# Reading a helical interface, edit by edit

Target: HigA family addiction module antidote protein, from Parabacteroides: MGNLGYSFIPYHPGELLKEELECRKIKQKDFALKIGISTTLLNDILNAKRPVTAEFALLMEAALGINADLLVKMQARYTMQVARANEKNQTRWQKIREICASLL

Starting binder, a minibinder of 84 residues: SKEAIEALIKELLKRFEDLLSKLKEKNPEADEKIIDDIEEIVELFAEYGKSQDSPDGPKVLERMFEKFFERIEKAPKEAARLAQ

Modelled complex:
Amino acid sequence: MGNLGYSFIPYHPGELLKEELECRKIKQKDFALKIGISTTLLNDILNAKRPVTAEFALLMEAALGINADLLVKMQARYTMQVARANEKNQTRWQKIREICASLL
Amino acid sequence: SKEAIEALIKELLKRFEDLLSKLKEKNPEADEKIIDDIEEIVELFAEYGKSQDSPDGPKVLERMFEKFFERIEKAPKEAARLAQ
Repeated sequence: MGNLGYSFIPYHPGELLKEELECRKIKQKDFALKIGISTTLLNDILNAKRPVTAEFALLMEAALGINADLLVKMQARYTMQVARANEKNQTRWQKIREICASLL
Repeated sequence: SKEAIEALIKELLKRFEDLLSKLKEKNPEADEKIIDDIEEIVELFAEYGKSQDSPDGPKVLERMFEKFFERIEKAPKEAARLAQ
């Protein structure tokens, strides 16, 4: 554990939203009903199982006052962080880099 | 209120710089791309804070920063646990 170096679990904007709902004492089921989306969709996003889309981010801005641009930018960074951290992708990119070196 | 938010942002960014210095000292091998990602999120929070004019804005902003700081400080243990 201590010899792995520092690693940072990618921060999904759903985590920020979940914490805000909890701090405001808003139950997810009640919130989903009020804003007209399924409880499953909301829960999936808040647990980083689905991405925050622009449409969802605008809905969160209207409902909670949290800037949609913040959420969208956080999602974009999360997506890149996950992709870069994927061990199989890193091997694939290294192989691609070696193959494409002759295209210089 | 705008002055209050700007003062809060300045304080939170100072706390972030201190946290980041300690993180780099304790983790000299940390990937610079990870450090950049953390810094960009903090920049996004600061930009959000500057655009706030709601009475609850400062409280929300402070929670966002504090929860993120906690996450940064716990990251080595959380990553190891999830990788298991």

All structures here are modelled, and whether an edit raises, lowers or preserves binding is likewise computed, not measured.

## Helix 3 and the Tyr6 patch

Round 1 edits helix 3 of the binder. Phe68 packs on the target's Phe8 and Tyr11, and F68M swaps its ring for a flexible, unbranched chain. How does F68M change binding to the target?

Result: It is predicted to erode binding, by a large margin, so the starting design stays the running best. Met68 still packs on the target's Tyr11 but no longer on Phe8. Nearby, the binder's Arg71 stops packing on Ile9, Ala75 stops packing on Tyr6, and Ile72 loses its backbone hydrogen bond to Tyr6. A likely reason is that methionine cannot replace the broad, flat face of an aromatic ring between two aromatic neighbors.

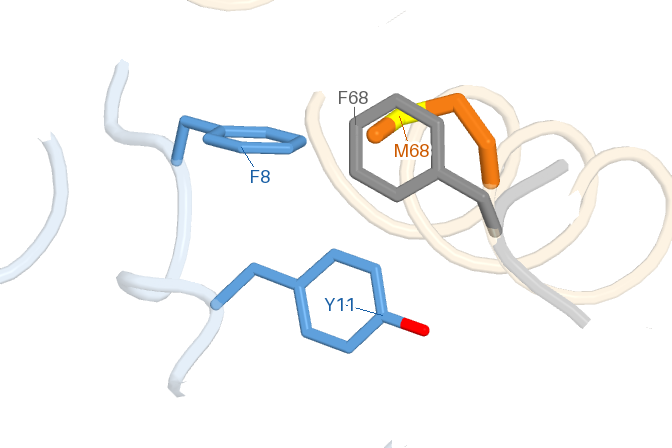
F68M in close-up, with the old side chain in gray, the new one in orange and the target's Phe8 and Tyr11 in blue. Dashes in these pictures mark polar contacts in a single prediction; a bond that most other predictions lack is treated as absent in the text.

Round 2 moves to helix 1, where the binder's Leu23 packs on the target's Tyr6. L23V keeps the side chain greasy but makes it shorter. Would the L23V variant bind the target less well than the running best?

Result: No, about as well, by the model's estimate, and the running best is unchanged. Val23 still packs on Tyr6, and the binder's Arg71 now also packs on Phe8. The two side chains are probably similar enough in size and polarity to do the same job here.

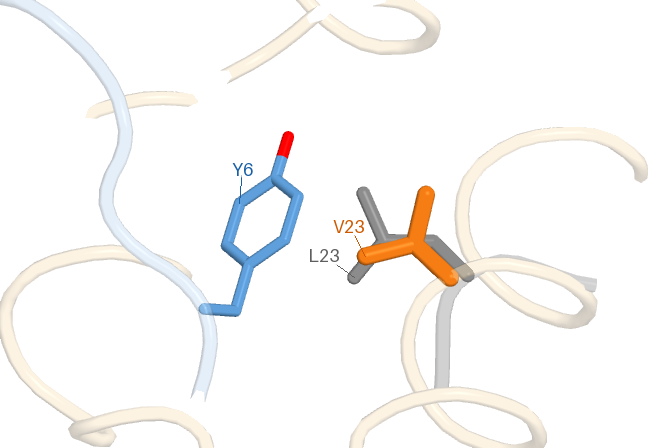
L23V in close-up, with the target's Tyr6.

Round 3 makes two edits, N27L/V60L. Asn27, in the loop after helix 1, packs on the target's Tyr6. Val60, on helix 3, only grazes Glu20 and Arg24. Both positions receive leucine. Up, down or flat: how does the N27L/V60L variant affect binding?

Result: Down, according to the prediction, and plainly so; the pair is set aside. Leu60 does gain packing on the target's Glu20 and Ile66, but Leu27 has little contact with Tyr6. The whole pose shifts, Leu23 comes away from Tyr6, and Arg71 trades its hydrogen bond to the backbone of Ile9 for others to the backbone of Ser7 and Phe8. The contacts do not settle which edit is at fault, or why.

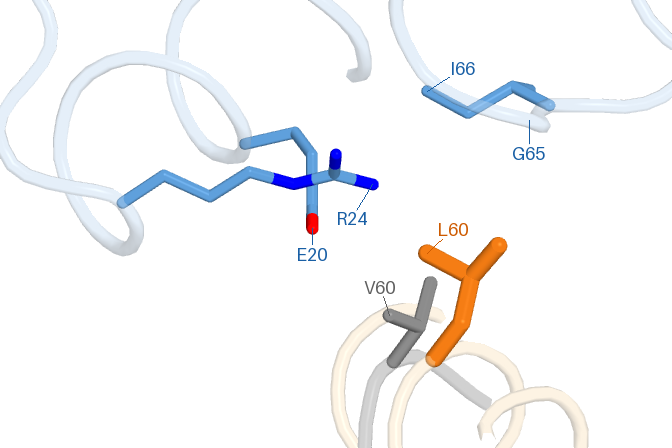
The V60L edit in close-up, with the target's Glu20, Arg24, Gly65 and Ile66.

Round 4 tests L82M, near the end of helix 3, where Leu82 has no steady contact with the target. After L82M, does the binder bind the target more or less avidly?

Result: Apparently neither; predicted binding looks unchanged, and the running best stands. Met82 has no steady contact either, though the binder's Arg71 picks up packing on Phe8. One greasy side chain replaces another at a spot the target hardly feels, which probably explains the small effect.

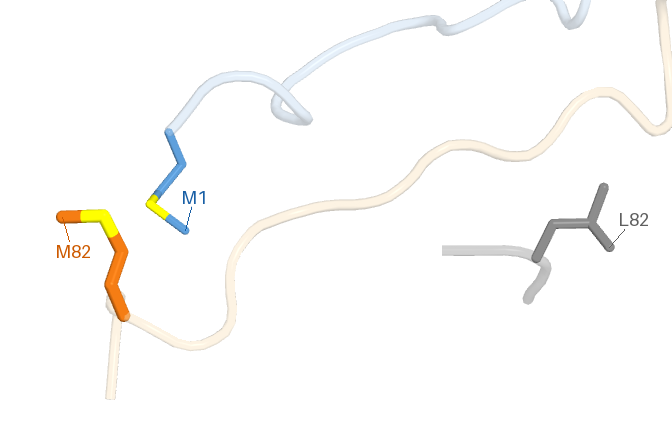
L82M in close-up, with the old binder laid onto the new pose and the target's Met1 shown.

## The greasy middle of helices 2 and 3

Round 5 turns to helix 2. The binder's Phe45 packs on the target's Leu16, Leu70 and Met74, and F45G removes the entire side chain. Is F45G tolerated without loss of affinity?

Result: No, the model expects affinity to be lost, and heavily. The edit is dropped. The variant can no longer be placed on the target with confidence, so there are no new contacts to read. The likely cause is the loss of a large hydrophobic group from a greasy pocket, perhaps made worse by glycine's tendency to loosen a helix.

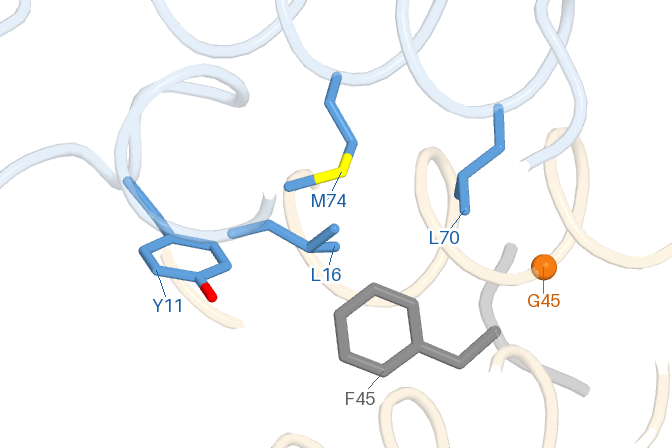
F45G in close-up, laid onto the earlier design's pose, with the target's Tyr11, Leu16, Leu70 and Met74.

Round 6 pairs two helix 3 edits, I72T/A79I. Ile72 packs on the target's Phe8, and its backbone hydrogen-bonds to Tyr6. Ala79 lies close to Ser7 with only slight contact. Might the I72T/A79I change make this a weaker binder of the target?

Result: Yes, a much weaker binder, as predicted, and the running best does not move. No reliable placement emerges for the variant. Putting a more polar side chain near Phe8 may contribute, but so may the added bulk at position 79, and this pair cannot separate them.

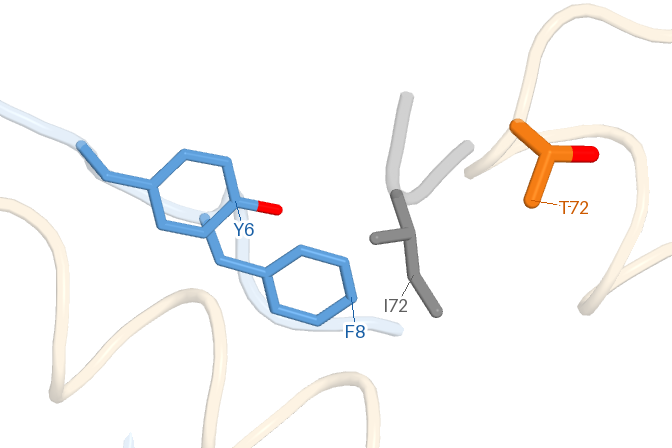
The I72T edit in close-up, laid onto the earlier design's pose, with the target's Tyr6 and Phe8.

Round 7 returns to the loop after helix 1. There the binder's Glu29 packs on the target's Gly5, and E29K reverses its charge. How does E29K change binding to the target?

Result: It leaves binding about as it is, the model suggests, and the edit is not carried forward. Lys29 packs on the target's Asn3 instead of Gly5, while the binder's Ile72 loses its packing on Phe8. Neither the old residue nor the new one forms a salt bridge with the target, which may be why the sign of the charge matters little here.

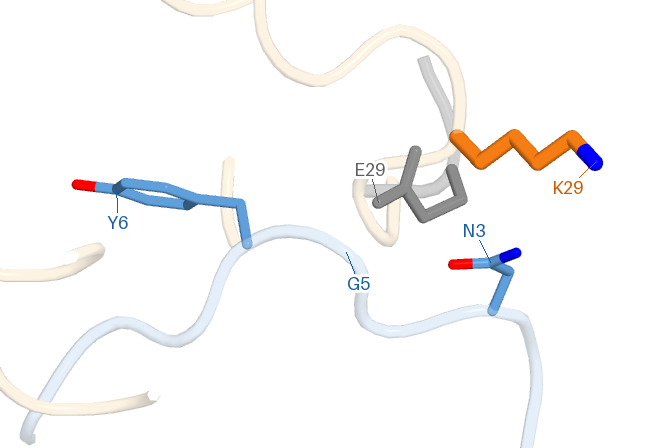
E29K in close-up, with the target's Asn3, Gly5 and Tyr6.

Round 8 places two lysines, I41K/V60K. Ile41, on helix 2, packs on the target's Tyr11; Val60, on helix 3, lightly touches Glu20 and Arg24. Would the I41K/V60K variant bind the target less well than the running best?

Result: Yes, far less well, on the computed ranking, and the pair is rejected. The new contacts look attractive in isolation: Lys41 hydrogen-bonds to Gln81 and to the backbone of Ile9, and Lys60 forms a salt bridge with Glu20. Yet the pose shifts, and Asp37 no longer packs on Gln81. A charge placed where isoleucine met an aromatic ring is a plausible cost, although the edits were not tested apart.

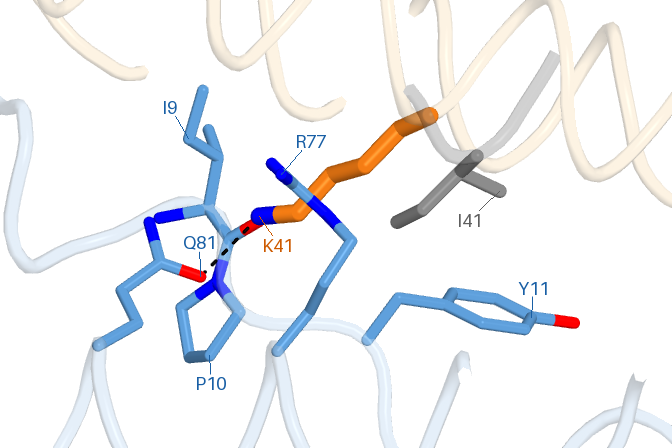
The I41K edit in close-up, with the target's Ile9, Pro10, Tyr11, Arg77 and Gln81.

Round 9 trims helix 3. The binder's Met64 packs on the target's Leu16, and M64A cuts it back to a stub. Up, down or flat: how does the M64A variant affect binding?

Result: Down, and by a large step in the prediction, so Met64 stays. The model finds no dependable pose for the variant. Alanine is probably too short to fill the space methionine occupied against Leu16.

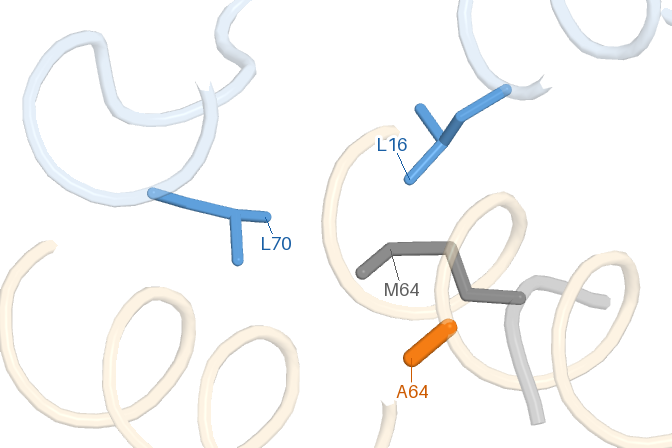
M64A in close-up, laid onto the earlier design's pose, with the target's Leu16 and Leu70.

## The tail beyond helix 3

Round 10 edits the binder's C-terminal tail, where Ala83 has no steady contact with the target. A83F gives it a large aromatic side chain. After A83F, does the binder bind the target more or less avidly?

Result: More avidly, it seems from the prediction, and A83F is carried forward in the new running best. Phe83 packs on the target's Leu4. Elsewhere, the binder's Ile34 gains packing on Ser7, Tyr48 on Asp69, and Asp37 a backbone hydrogen bond to Arg77, while Arg71 gives up its packing on Ile9. The likely gain is a new hydrophobic contact where there had been none.

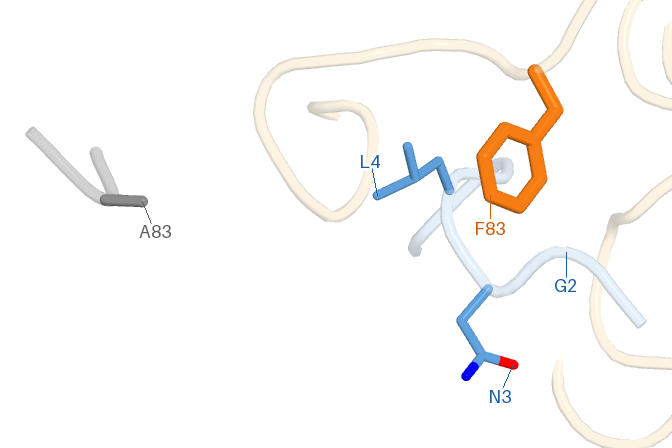
A83F in close-up, with the old binder laid onto the new pose and the target's Gly2, Asn3 and Leu4 shown.

Round 11 stays close by with E78M/L82I, both on helix 3. Glu78 has no steady contact with the target, and Leu82 only brushes Leu4. Is E78M/L82I tolerated without loss of affinity?

Result: No, a large loss of affinity is predicted, and both edits are discarded. The variant has no trustworthy pose. The earlier contacts do not explain so large a drop, nor does the pair show which edit causes it.

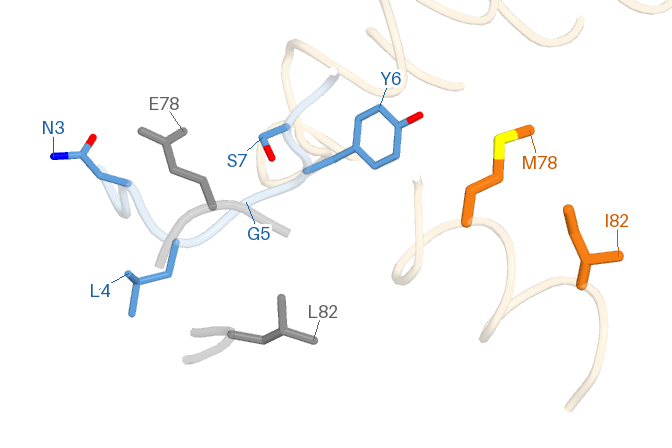
E78M and L82I in close-up, laid onto the earlier design's pose, with the target's Asn3, Leu4, Gly5, Tyr6 and Ser7.

## Charges along helices 2 and 3

Round 12 edits helix 2, where the binder's Leu44 packs on the target's Lys73 and Met74. L44D puts a negative charge beside this basic stretch. Does the L44D change make this a weaker binder of the target?

Result: Yes, a weaker binder by prediction, and plainly so; leucine is kept. Asp44 does form a salt bridge with Arg77 and packs on Leu70. However, the binder's Asp37 loses both its salt bridge and its backbone hydrogen bond to that same arginine, and Ile34 leaves Ser7. The new charge pair seems to replace an old one instead of adding to it.

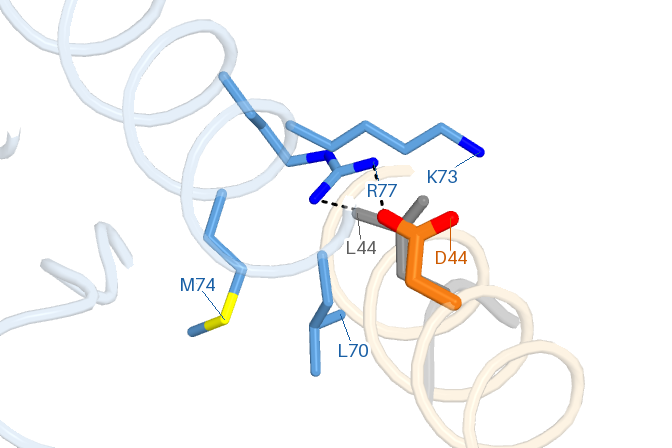
L44D in close-up, with the target's Leu70, Lys73, Met74 and Arg77.

Round 13 pairs R63E/A79V on helix 3. Arg63 forms a salt bridge with the target's Glu20 and packs on Cys23, though it also sits near the like-charged Arg24. Ala79 packs on Leu4. How does R63E/A79V change binding to the target?

Result: It erodes binding severely, in the model's view, and the running best is retained. No credible pose remains. Turning Arg63 into glutamate would set negative against negative at Glu20, a reasonable suspect, but the bulkier residue at position 79 is not cleared.

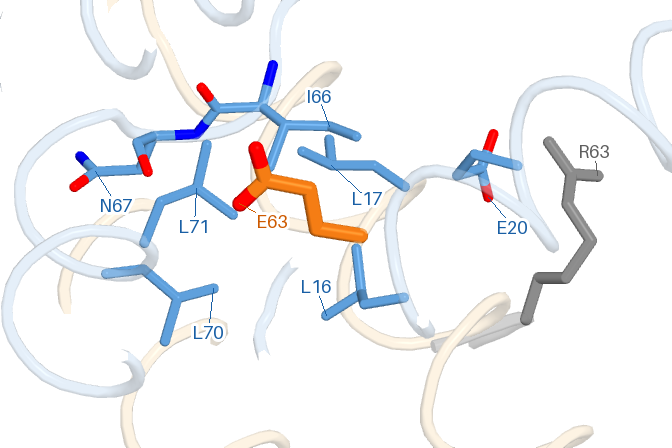
The R63E edit in close-up, laid onto the earlier design's pose, with the target's Leu16, Leu17, Glu20, Ile66, Asn67, Leu70 and Leu71.

Round 14 revisits the binder's Phe68, which still packs on the target's Phe8 and Tyr11. F68L keeps it hydrophobic but removes the ring. Would the F68L variant bind the target less well than the running best?

Result: Yes, less well, the computation indicates, by a plain margin, and Phe68 remains. Leu68 has no steady contact with the target. The pose shifts, Ile34 leaves Ser7, and Tyr48 leaves Asp69 and Lys73, although Arg71 regains Ile9. As with methionine, greasiness without the aromatic ring appears not to be enough.

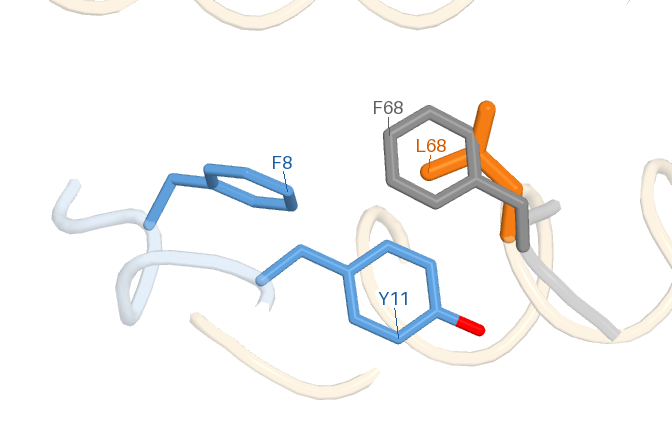
F68L in close-up, with the target's Phe8 and Tyr11.

Round 15 makes a subtle swap on helix 2. The binder's Asp37 forms a salt bridge with the target's Arg77, hydrogen-bonds to Gln81, and also has a backbone hydrogen bond to Arg77. D37N keeps the size and removes the charge. Up, down or flat: how does the D37N variant affect binding?

Result: Down, with a large predicted loss, and aspartate stays. Asn37 still hydrogen-bonds to Arg77 and packs on Gln81, but a neutral side chain cannot form the salt bridge. That lost charge is the likely root of the trouble. The pose also shifts, costing Ile34 its contact with Ser7 and Tyr48 its contacts with Asp69 and Lys73.

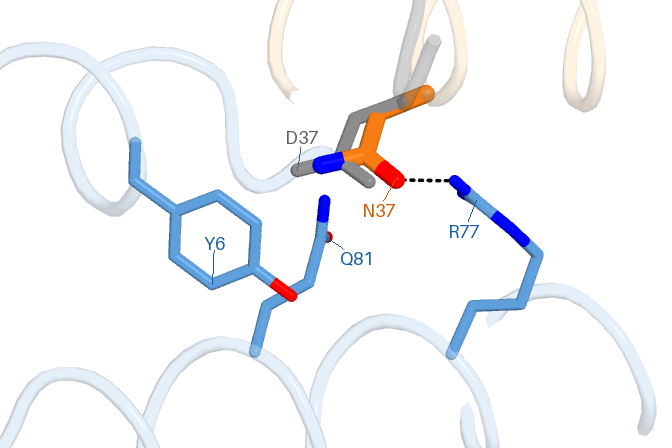
D37N in close-up, with the target's Tyr6, Arg77 and Gln81.

Round 16 tries L44D again, now joined by K59E. Leu44 packs on the target's Lys73 and Met74, while Lys59, on helix 3, has no steady contact. After L44D/K59E, does the binder bind the target more or less avidly?

Result: More avidly, it seems from the model, and both edits enter the new running best. Asp44 now forms salt bridges with both Lys73 and Arg77 and packs on Leu70 and Met74; Glu59 packs on Cys23. The pose shifts, so that Ile41 reaches Ile9 and Pro10 and Ile34 reaches Asn3, while Leu23 and Asn27 let go of Tyr6. Fuller charge pairing at Asp44 may help. L44D alone was predicted to hurt, so the gain depends on K59E or on the combination, and K59E was never tested alone.

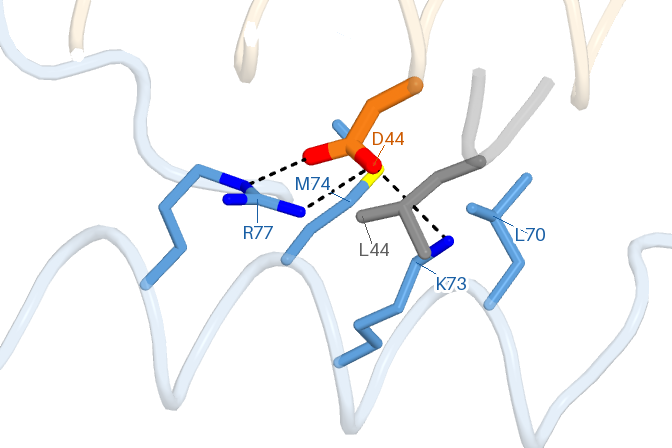
The L44D edit in close-up, with the target's Leu70, Lys73, Met74 and Arg77.

## The whole interface

The overall best is the design from round 16, which carries A83F, L44D and K59E. It is predicted to bind far better than the starting design, and its modelled interface is confident.

Final binder: SKEAIEALIKELLKRFEDLLSKLKEKNPEADEKIIDDIEEIVEDFAEYGKSQDSPDGPEVLERMFEKFFERIEKAPKEAARLFQ

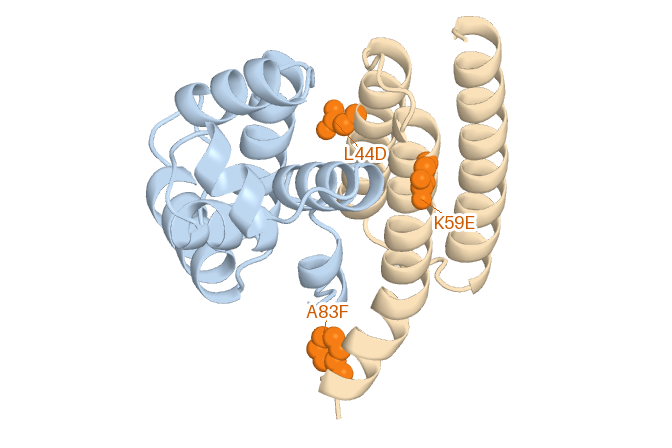
The whole final complex, with the target in pale blue, the binder in pale orange and the side chains that differ from the start as orange spheres.

## What this target wants from a binder

The predictions favor a hydrophobic core with charges matched around it. On the binder, Phe45 and Met64 need their bulk near the target's Tyr11 and Leu16, and position 68 needs an aromatic ring, since both methionine and leucine fall short. Ile41 is best left greasy, though the evidence against lysine comes from a paired edit.

Around that core, the target's Lys73 and Arg77 favor acidic partners. Asp37 should keep its charge, Glu40 and Glu47 form salt bridges there in the final model, and Asp44 pays off only alongside Glu59. On the other side, the target's Glu15, Glu19 and Glu22 pair with the binder's Arg71, Lys67 and Arg63, so basic residues suit helix 3 there. At the tail, an aromatic residue at position 83 reaches Leu4.

Positions 23 and 29 tolerate the single swaps tried, as does 82 with methionine. The predictions advise against hollowing out the core, neutralizing Asp37, or judging an edit by one attractive new contact. They also urge caution with reversing Arg63 or adding bulk at position 79, where only paired edits have been tried.